# Side-chain swaps in a nanobody against a DUF2004 protein

Our target is a DUF2004 domain-containing protein from Rhodovulum.

Target sequence: METTAFGTIRLEDGQAMLPVGPGLLRPAGLDLLATVGDRAAMTAAAAFLDALPRHLETVRGHLLDGLDTEPARYAGLFPELACKSAVSADALWNSLALQSVWTDDTGTVTLDFAVDGAEQGPTLSAAFALDGTLKGLAVRP

Starting nanobody, numbered sequentially along the chain: QLQLVESGGGLVQAGGSMRLSCAASRNVSNFKLGWHRQAPGKQRELVAKIRYESKAYADSVKGRFTISRDNTKNTVYLQMNSLKVEDTAVYYCAANDLATMKTYWGQGTQVTVSS

Computed backbone of the complex, before any changes:
């Protein structure tokens, strides 16, 4: 699969490790197994990855709005929200690292984030259409 | 590392039902879980996969098989209904950690569907 941002990605069973690159400070898992038989979906997935910094900014914007309007929704992800700590929303966003990017058979691309340094624990999942439209955020305990 | 142990296989009449279970030795909530099968003399094939609430199935089992998971028990299930003789295979549990690209496999459990 050819990308501008990450170069040529060699998939094995629809999977690869994304290297450090635009919008990605650490390697992340990529699973496109649901899309590898569909040339148009694979082209859209490559375009999605080339726009990763924009998609991350979309996630950031929705998270910051949610932290302002519905902070209880994110308490399972950020224990700081349960105490009287004055931690900024930007600090909470900066504590997240993108862990994986994966597709399903409905044309959804999901970005999973974990709190930096967490091996197991809650994640933030951002679901996108392949065209880059954000479908929503979910906290998974 | 991670151990996967399948159970629930055996002999069943065509048209019957069977439930497979796969217990993981540690938390797999963030893993992609799945079932594969290999019939004698054939290539191993994907049967079903699940990540969070997203599920996918092979065309040959759609409407007959259901994958599910219980994260409190670190267990994935395969409910197999309306079984056919061609469903006879060794069924393998798989767990894939997308953060590392490692795939872990169980030992397999035999499912035999008799006519």
């Amino acid at each position: 699969m050819e990308t501008t941002a990450f170069g040529t990605i060699r998939l094995e069973d629809g999977q690869a490790m994304l290297p450090v690159g635009p919008g990605l400070l650490r390697p992340a898992g990529l699973d496109l197994l649901a899309t590898v038989g569909d040339r148009a979906a694979m082209t859209a997935a490559a375009a999605f990855l080339d726009a990763l910094p924009r998609h991350l900014e979309t996630v950031r914007g929705h998270l910051l709005d949610g932290l302002d309007t519905e902070p209880a929704r994110y308490a399972g992800l950020f224990p700081e929200l349960a105490c009287k700590s004055a931690v900024s929303a930007d600090a909470l966003w900066n504590s997240l690292a993108l862990q994986s990017v994966w597709t399903d058979d409905t044309g959804t691309v999901t970005l999973d984030f974990a709190v930096d340094g967490a091996e197991q624990g809650p994640t933030l999942s951002a679901a996108f259409a392949l065209d880059g439209t954000l479908k929503g955020l979910a906290v998974r305990p | 590392q991670l151990q996967l142990v399948e159970s629930g296989g055996g002999l069943v009449q065509a048209g019957g039902s069977m439930r497979l279970s796969c217990a993981a030795s540690r938390n797999v909530s963030n893993f992609k879980l799945g079932w594969h099968r290999q019939a004698p003399g054939k290539q191993r094939e994907l049967v079903a996969k699940i990540r969070y609430e997203s599920k996918a199935y092979a065309d040959s089992v759609k409407g007959r098989f259901t994958i599910s998971r219980d994260n409190t028990k670190n267990t994935v299930y395969l409910q197999m209904n309306s079984l056919k003789v061609e469903d006879t295979a060794v069924y393998y549990c798989a767990a894939n950690d997308l953060a590392t690209m490692k795939t872990y496999w169980g030992q397999g459990t035999q499912v035999t569907v008799s006519s």

All structures and outcomes here are computed rather than measured, so every statement about binding is a prediction.

## The CDR3 edge and the CDR2 contacts

We begin with T100L in the binder's CDR3, where threonine just grazes target M17. The calculation disfavors the swap, so the starting design remains our baseline, the best design so far. The leucine variant cannot be placed reliably on the target, which leaves us no contacts to explain the result.

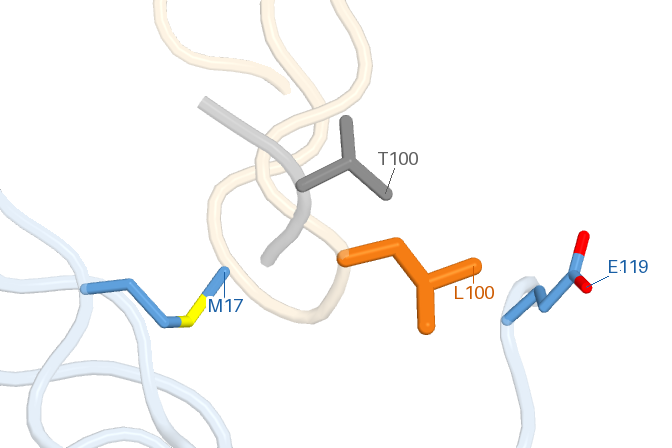
T100L beside target M17 and E119, with the old side chain in gray, the new one in orange and target residues in blue. In every panel, a dashed line is a polar contact in that particular model; some don't hold up in repeat predictions, and the text doesn't count them.

Now take R51K in CDR2. This arginine hydrogen-bonds to target S100, rests against W102 and forms a salt bridge with D112. The swap is predicted to improve binding, and it enters the baseline. Lysine keeps the W102 contact and the salt bridge but gives up the hydrogen bond, while binder M101 trades target A16 for G29. Perhaps a slimmer side chain delivers the positive charge more comfortably here.

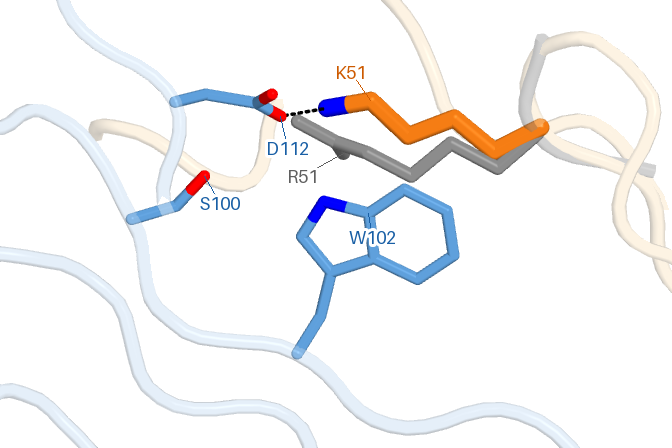
R51K with target S100, W102 and D112.

Further along CDR2 comes A56Y, at an alanine that only brushes target D105. The modelled interface improves greatly, and we carry Y56 forward. The tyrosine lies against L33 and A34 on a target helix, and binder Y52 gains a hydrogen bond to target D112. The ring probably covers a hydrophobic patch that alanine is too short to reach.

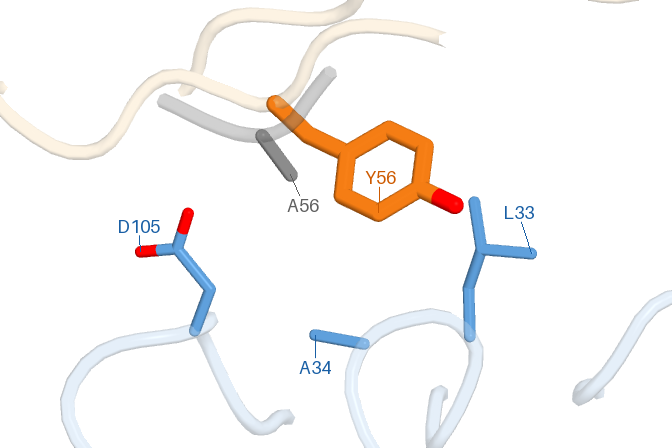
A56Y with target L33, A34 and D105.

What about Y52D? Binder Y52 presses against target W102, D112 and R140, and makes that hydrogen bond to D112. This swap is predicted to impair binding, so tyrosine stays. Aspartate forms a salt bridge with R140, but it loses W102 and puts a negative charge near D112. Binder S29 also loses a hydrogen bond to the backbone of target P141. Repulsion and lost packing seem to outweigh the new ion pair.

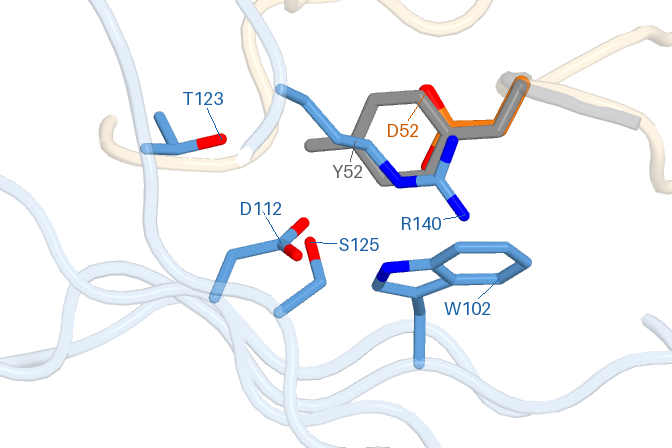
Y52D among target W102, D112, T123, S125 and R140.

With Y56W, we replace the tyrosine lying on target L33 and A34. The prediction is essentially unchanged, and the baseline keeps Y56. Tryptophan touches the same residues, which suggests that either ring covers the patch adequately.

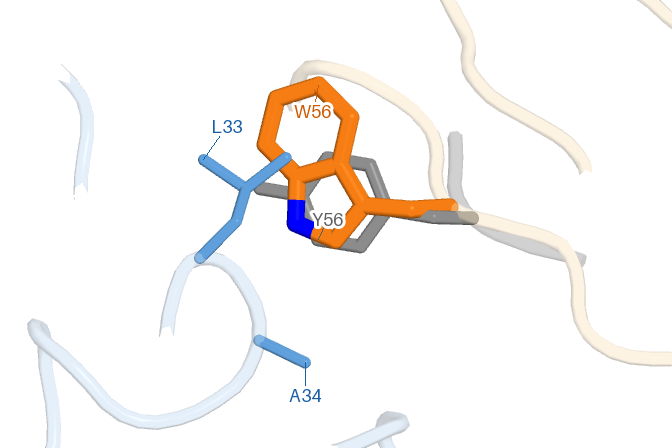
Y56W beside target L33 and A34.

## CDR1 and CDR3 along the target's strands

In CDR1, the trial is K32W, at a lysine that forms a salt bridge with target D31. The calculation favors it, and it becomes the baseline. Tryptophan hydrogen-bonds to D31 and leans on target W102. Meanwhile, binder K49 leaves target L33 to form its own salt bridge with D31, binder L98 gains target Q15 and G29, and binder Y52 loses its hold on D112. A plausible reading is that we gain aromatic packing while a neighbor takes over the charge pairing.

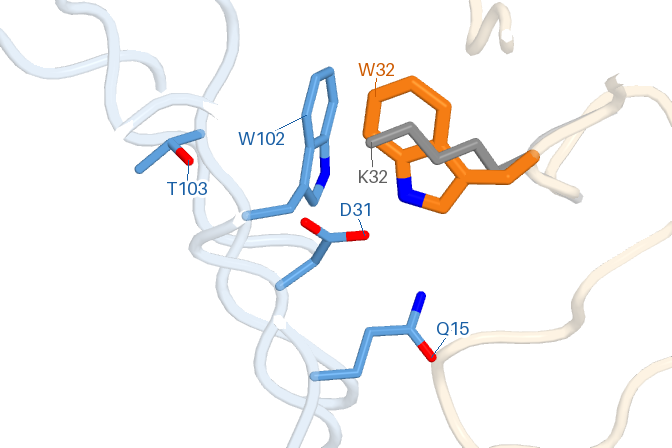
K32W with target Q15, D31, W102 and T103.

Over in CDR3, consider L98N. The leucine nestles among target Q15, G29, L30, D31, S100 and W102. The modelled interface deteriorates, and we keep leucine. Asparagine retains only G29 and S100, although binder K49 regains target L33. A shorter, polar side chain probably fills this space poorly and costs more to remove from water.

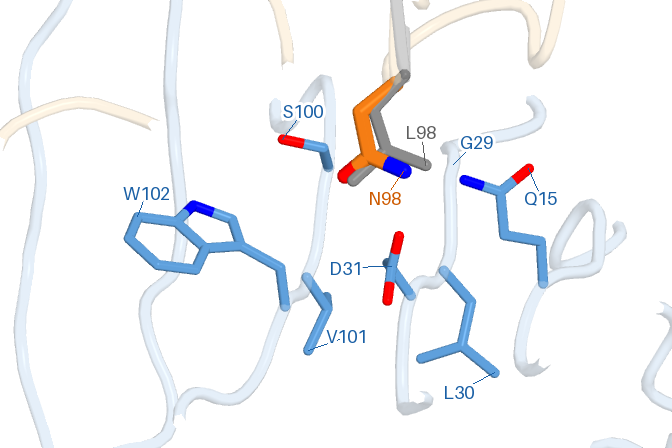
L98N among target Q15, G29, L30, D31, S100, V101 and W102.

T100V returns us to the threonine at the edge of target M17. The calculation finds little difference, so the baseline stands. Valine has much the same shape as threonine and makes the same glancing contact, so the hydroxyl appears to contribute little.

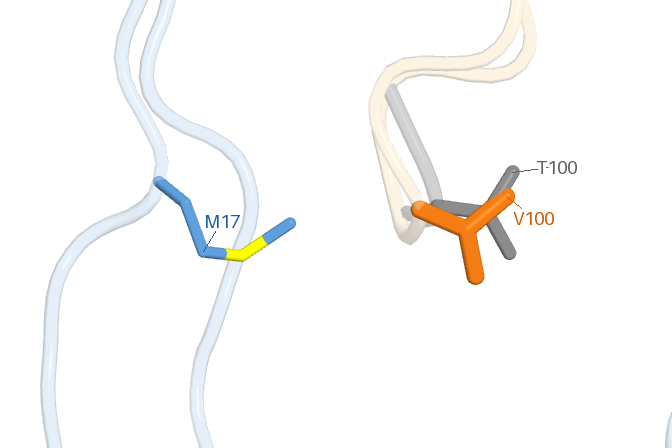
T100V next to target M17.

Back in CDR1, R26S replaces an arginine that skims target Q120. The swap is predicted to be tolerated, with no clear gain, and R26 stays. Serine makes no lasting contact with the target, suggesting that the arginine's light touch matters little.

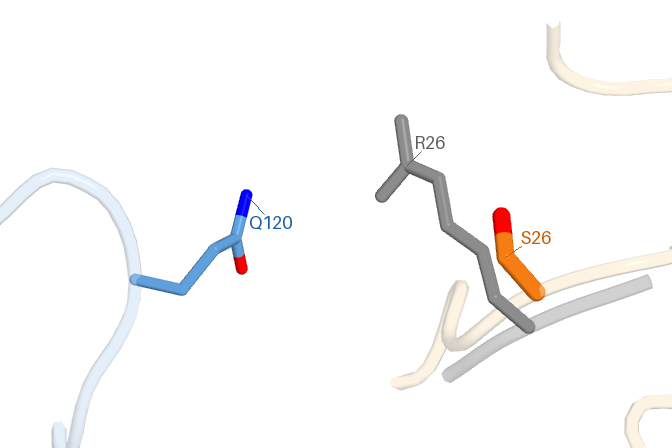
R26S with target Q120.

## Around target W102 and D31

Here we make two CDR2 swaps together, K51E and Y52H. Binder K51 touches target W102 and pairs with D112, while Y52 rests on W102 and R140. The combination is predicted to be severely damaging, and neither swap is kept. No dependable bound arrangement emerges. Putting a negative charge where lysine meets D112 is a reasonable suspect, but we cannot separate that from the effect of replacing the tyrosine.

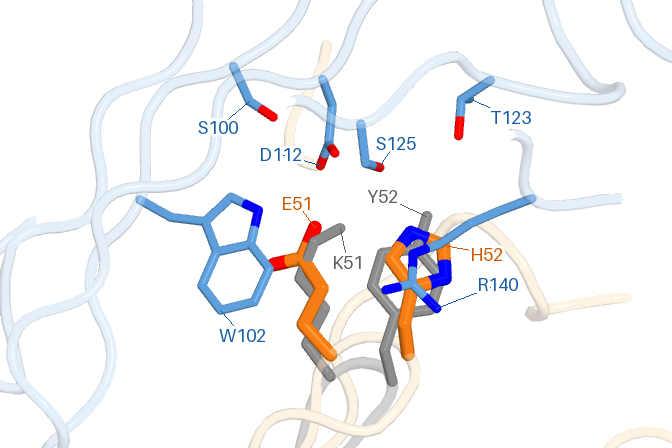
K51E and Y52H with target S100, W102, D112, T123, S125 and R140.

Another pair is W32F in CDR1 with K55P in CDR2. The tryptophan hydrogen-bonds to target D31 and contacts W102, while the lysine hardly reaches D105. This variant is superior by the score, and both swaps join the baseline. Phenylalanine sits against D31 and W102, and proline has no steady target partner. Binder K49 recovers target L33 and Y52 recovers its packing and hydrogen bond with D112, though binder S54 loses its packing against target D104. The smaller ring may give its neighbors room, or proline may stiffen the loop; neither swap can take the credit alone.

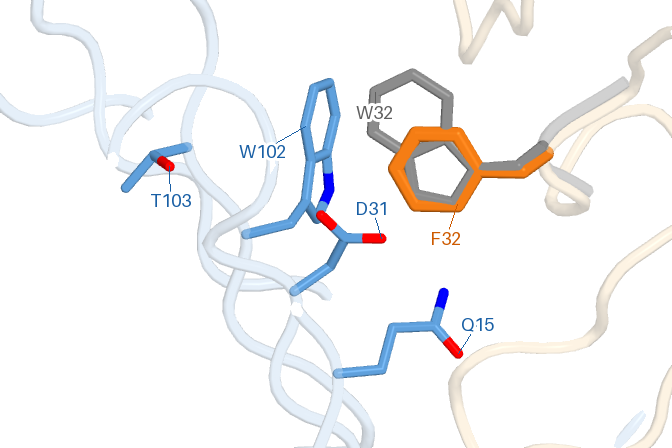
W32F with target Q15, D31, W102 and T103.

We turn to L98V, with the CDR3 leucine still spanning target Q15, G29, L30, D31, S100 and W102. The calculation disfavors valine, and the baseline holds. Valine reaches only target Q99 and S100. Other contacts rearrange too: binder L46 meets target L33 and K49 hydrogen-bonds to Q15, while binder K51 exchanges its D112 salt bridge for a hydrogen bond to the D31 backbone. Taken with asparagine, this suggests that the site needs leucine's reach and shape, and that being hydrophobic is not enough.

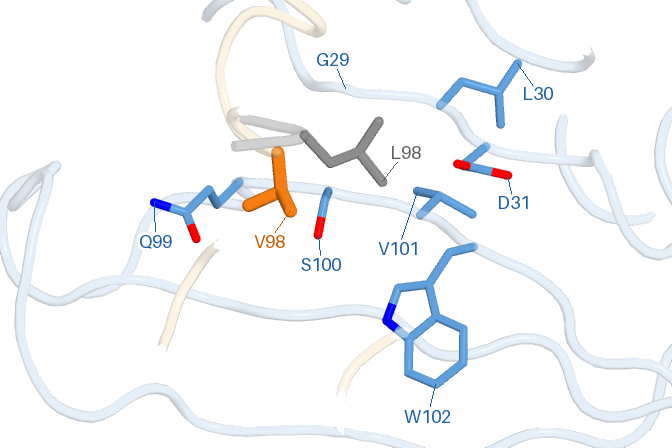
L98V among target G29, L30, D31, Q99, S100, V101 and W102.

## The target's acidic side chains

K49D changes the CDR2 lysine that pairs with target D31 and lies against L33. The modelled interface deteriorates sharply, so K49 remains. The variant has no trustworthy placement from which to read contacts. The likely trouble is that attraction to D31 turns into repulsion between two aspartates.

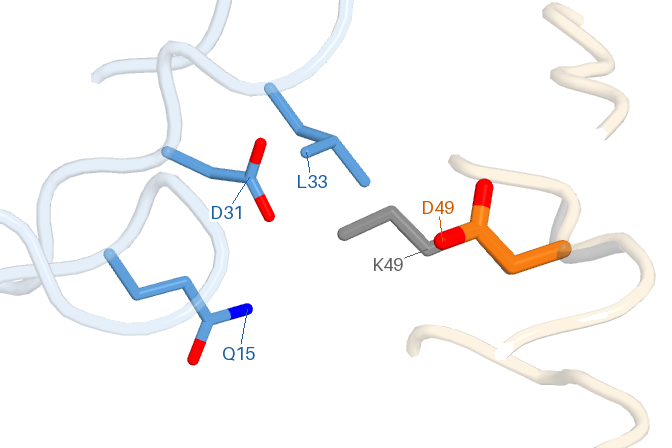
K49D, laid onto the earlier design's pose, with target Q15, D31 and L33.

In CDR3, T100K puts a charge where threonine lightly touches target M17. Predicted binding stays about level, and we keep threonine. The lysine does form a salt bridge with target E119. At the rim of an interface, competition from water may leave such a pair with little net value.

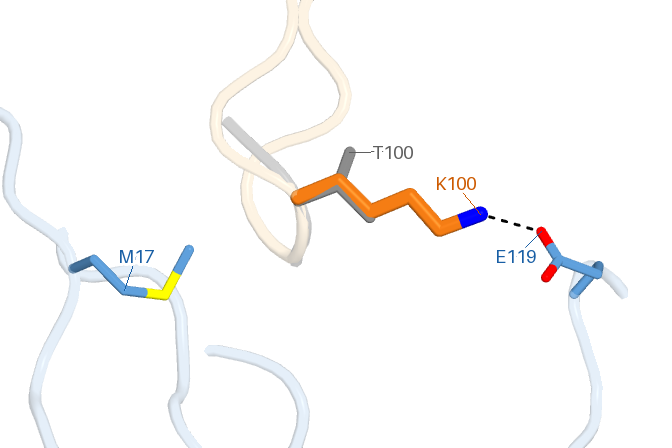
T100K with target M17 and E119.

K51H replaces the CDR2 lysine that lies on target W102 and bridges to D112. The variant is inferior by the score, and lysine stays. Histidine keeps W102 but loses the salt bridge. Binder Y52 also loses its hydrogen bond to D112, and binder L98 its contact with W102. Being shorter and mostly uncharged at neutral pH, histidine is probably a poorer partner for the aspartate.

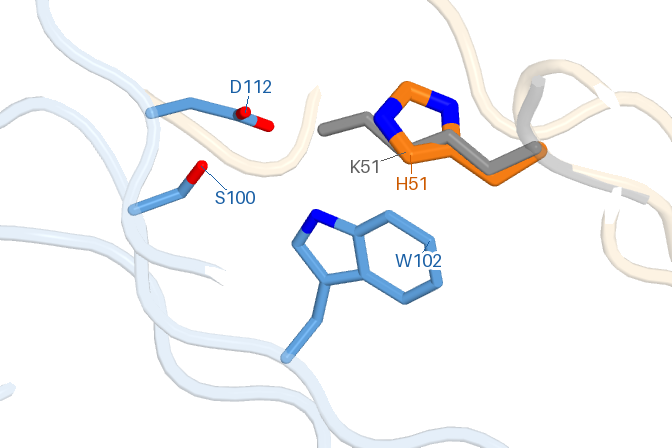
K51H with target S100, W102 and D112.

## The interface as a whole

The best design overall carries K32F, R51K, K55P and A56Y, and the calculation strongly favors it over the start.

Its sequence is: QLQLVESGGGLVQAGGSMRLSCAASRNVSNFFLGWHRQAPGKQRELVAKIKYESPYYADSVKGRFTISRDNTKNTVYLQMNSLKVEDTAVYYCAANDLATMKTYWGQGTQVTVSS

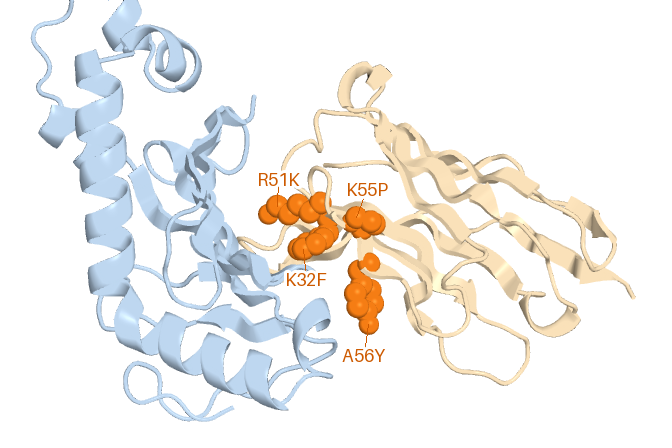
The whole final complex, with the target in pale blue, the binder in pale orange and side chains that differ from the start as orange spheres.

So what does this target want? The predictions favor lysines at binder positions 49 and 51, facing target D31 and D112. They favor aromatic rings around target W102, supplied by binder F32 and Y52, although F32 is assessed only together with P55. At binder position 56, either tyrosine or tryptophan suits target L33 and A34. At position 98, leucine fits across the target's strands better than valine or asparagine.

The model also pairs binder E53 with target R140, N30 with the G121 backbone, N96 with Q15, and M101 with Q15 through M17, though no swap tests these contacts.

The predictions argue against acidic residues at binder positions 49 and 52, and probably 51, and against shortening L98 or removing the charge of K51. Peripheral positions 26 and 100 offer no predicted gain among the swaps tried, and leucine at 100 is disfavored. On this surface, the calculation favors broad packing with positive charges placed beside target D31 and D112.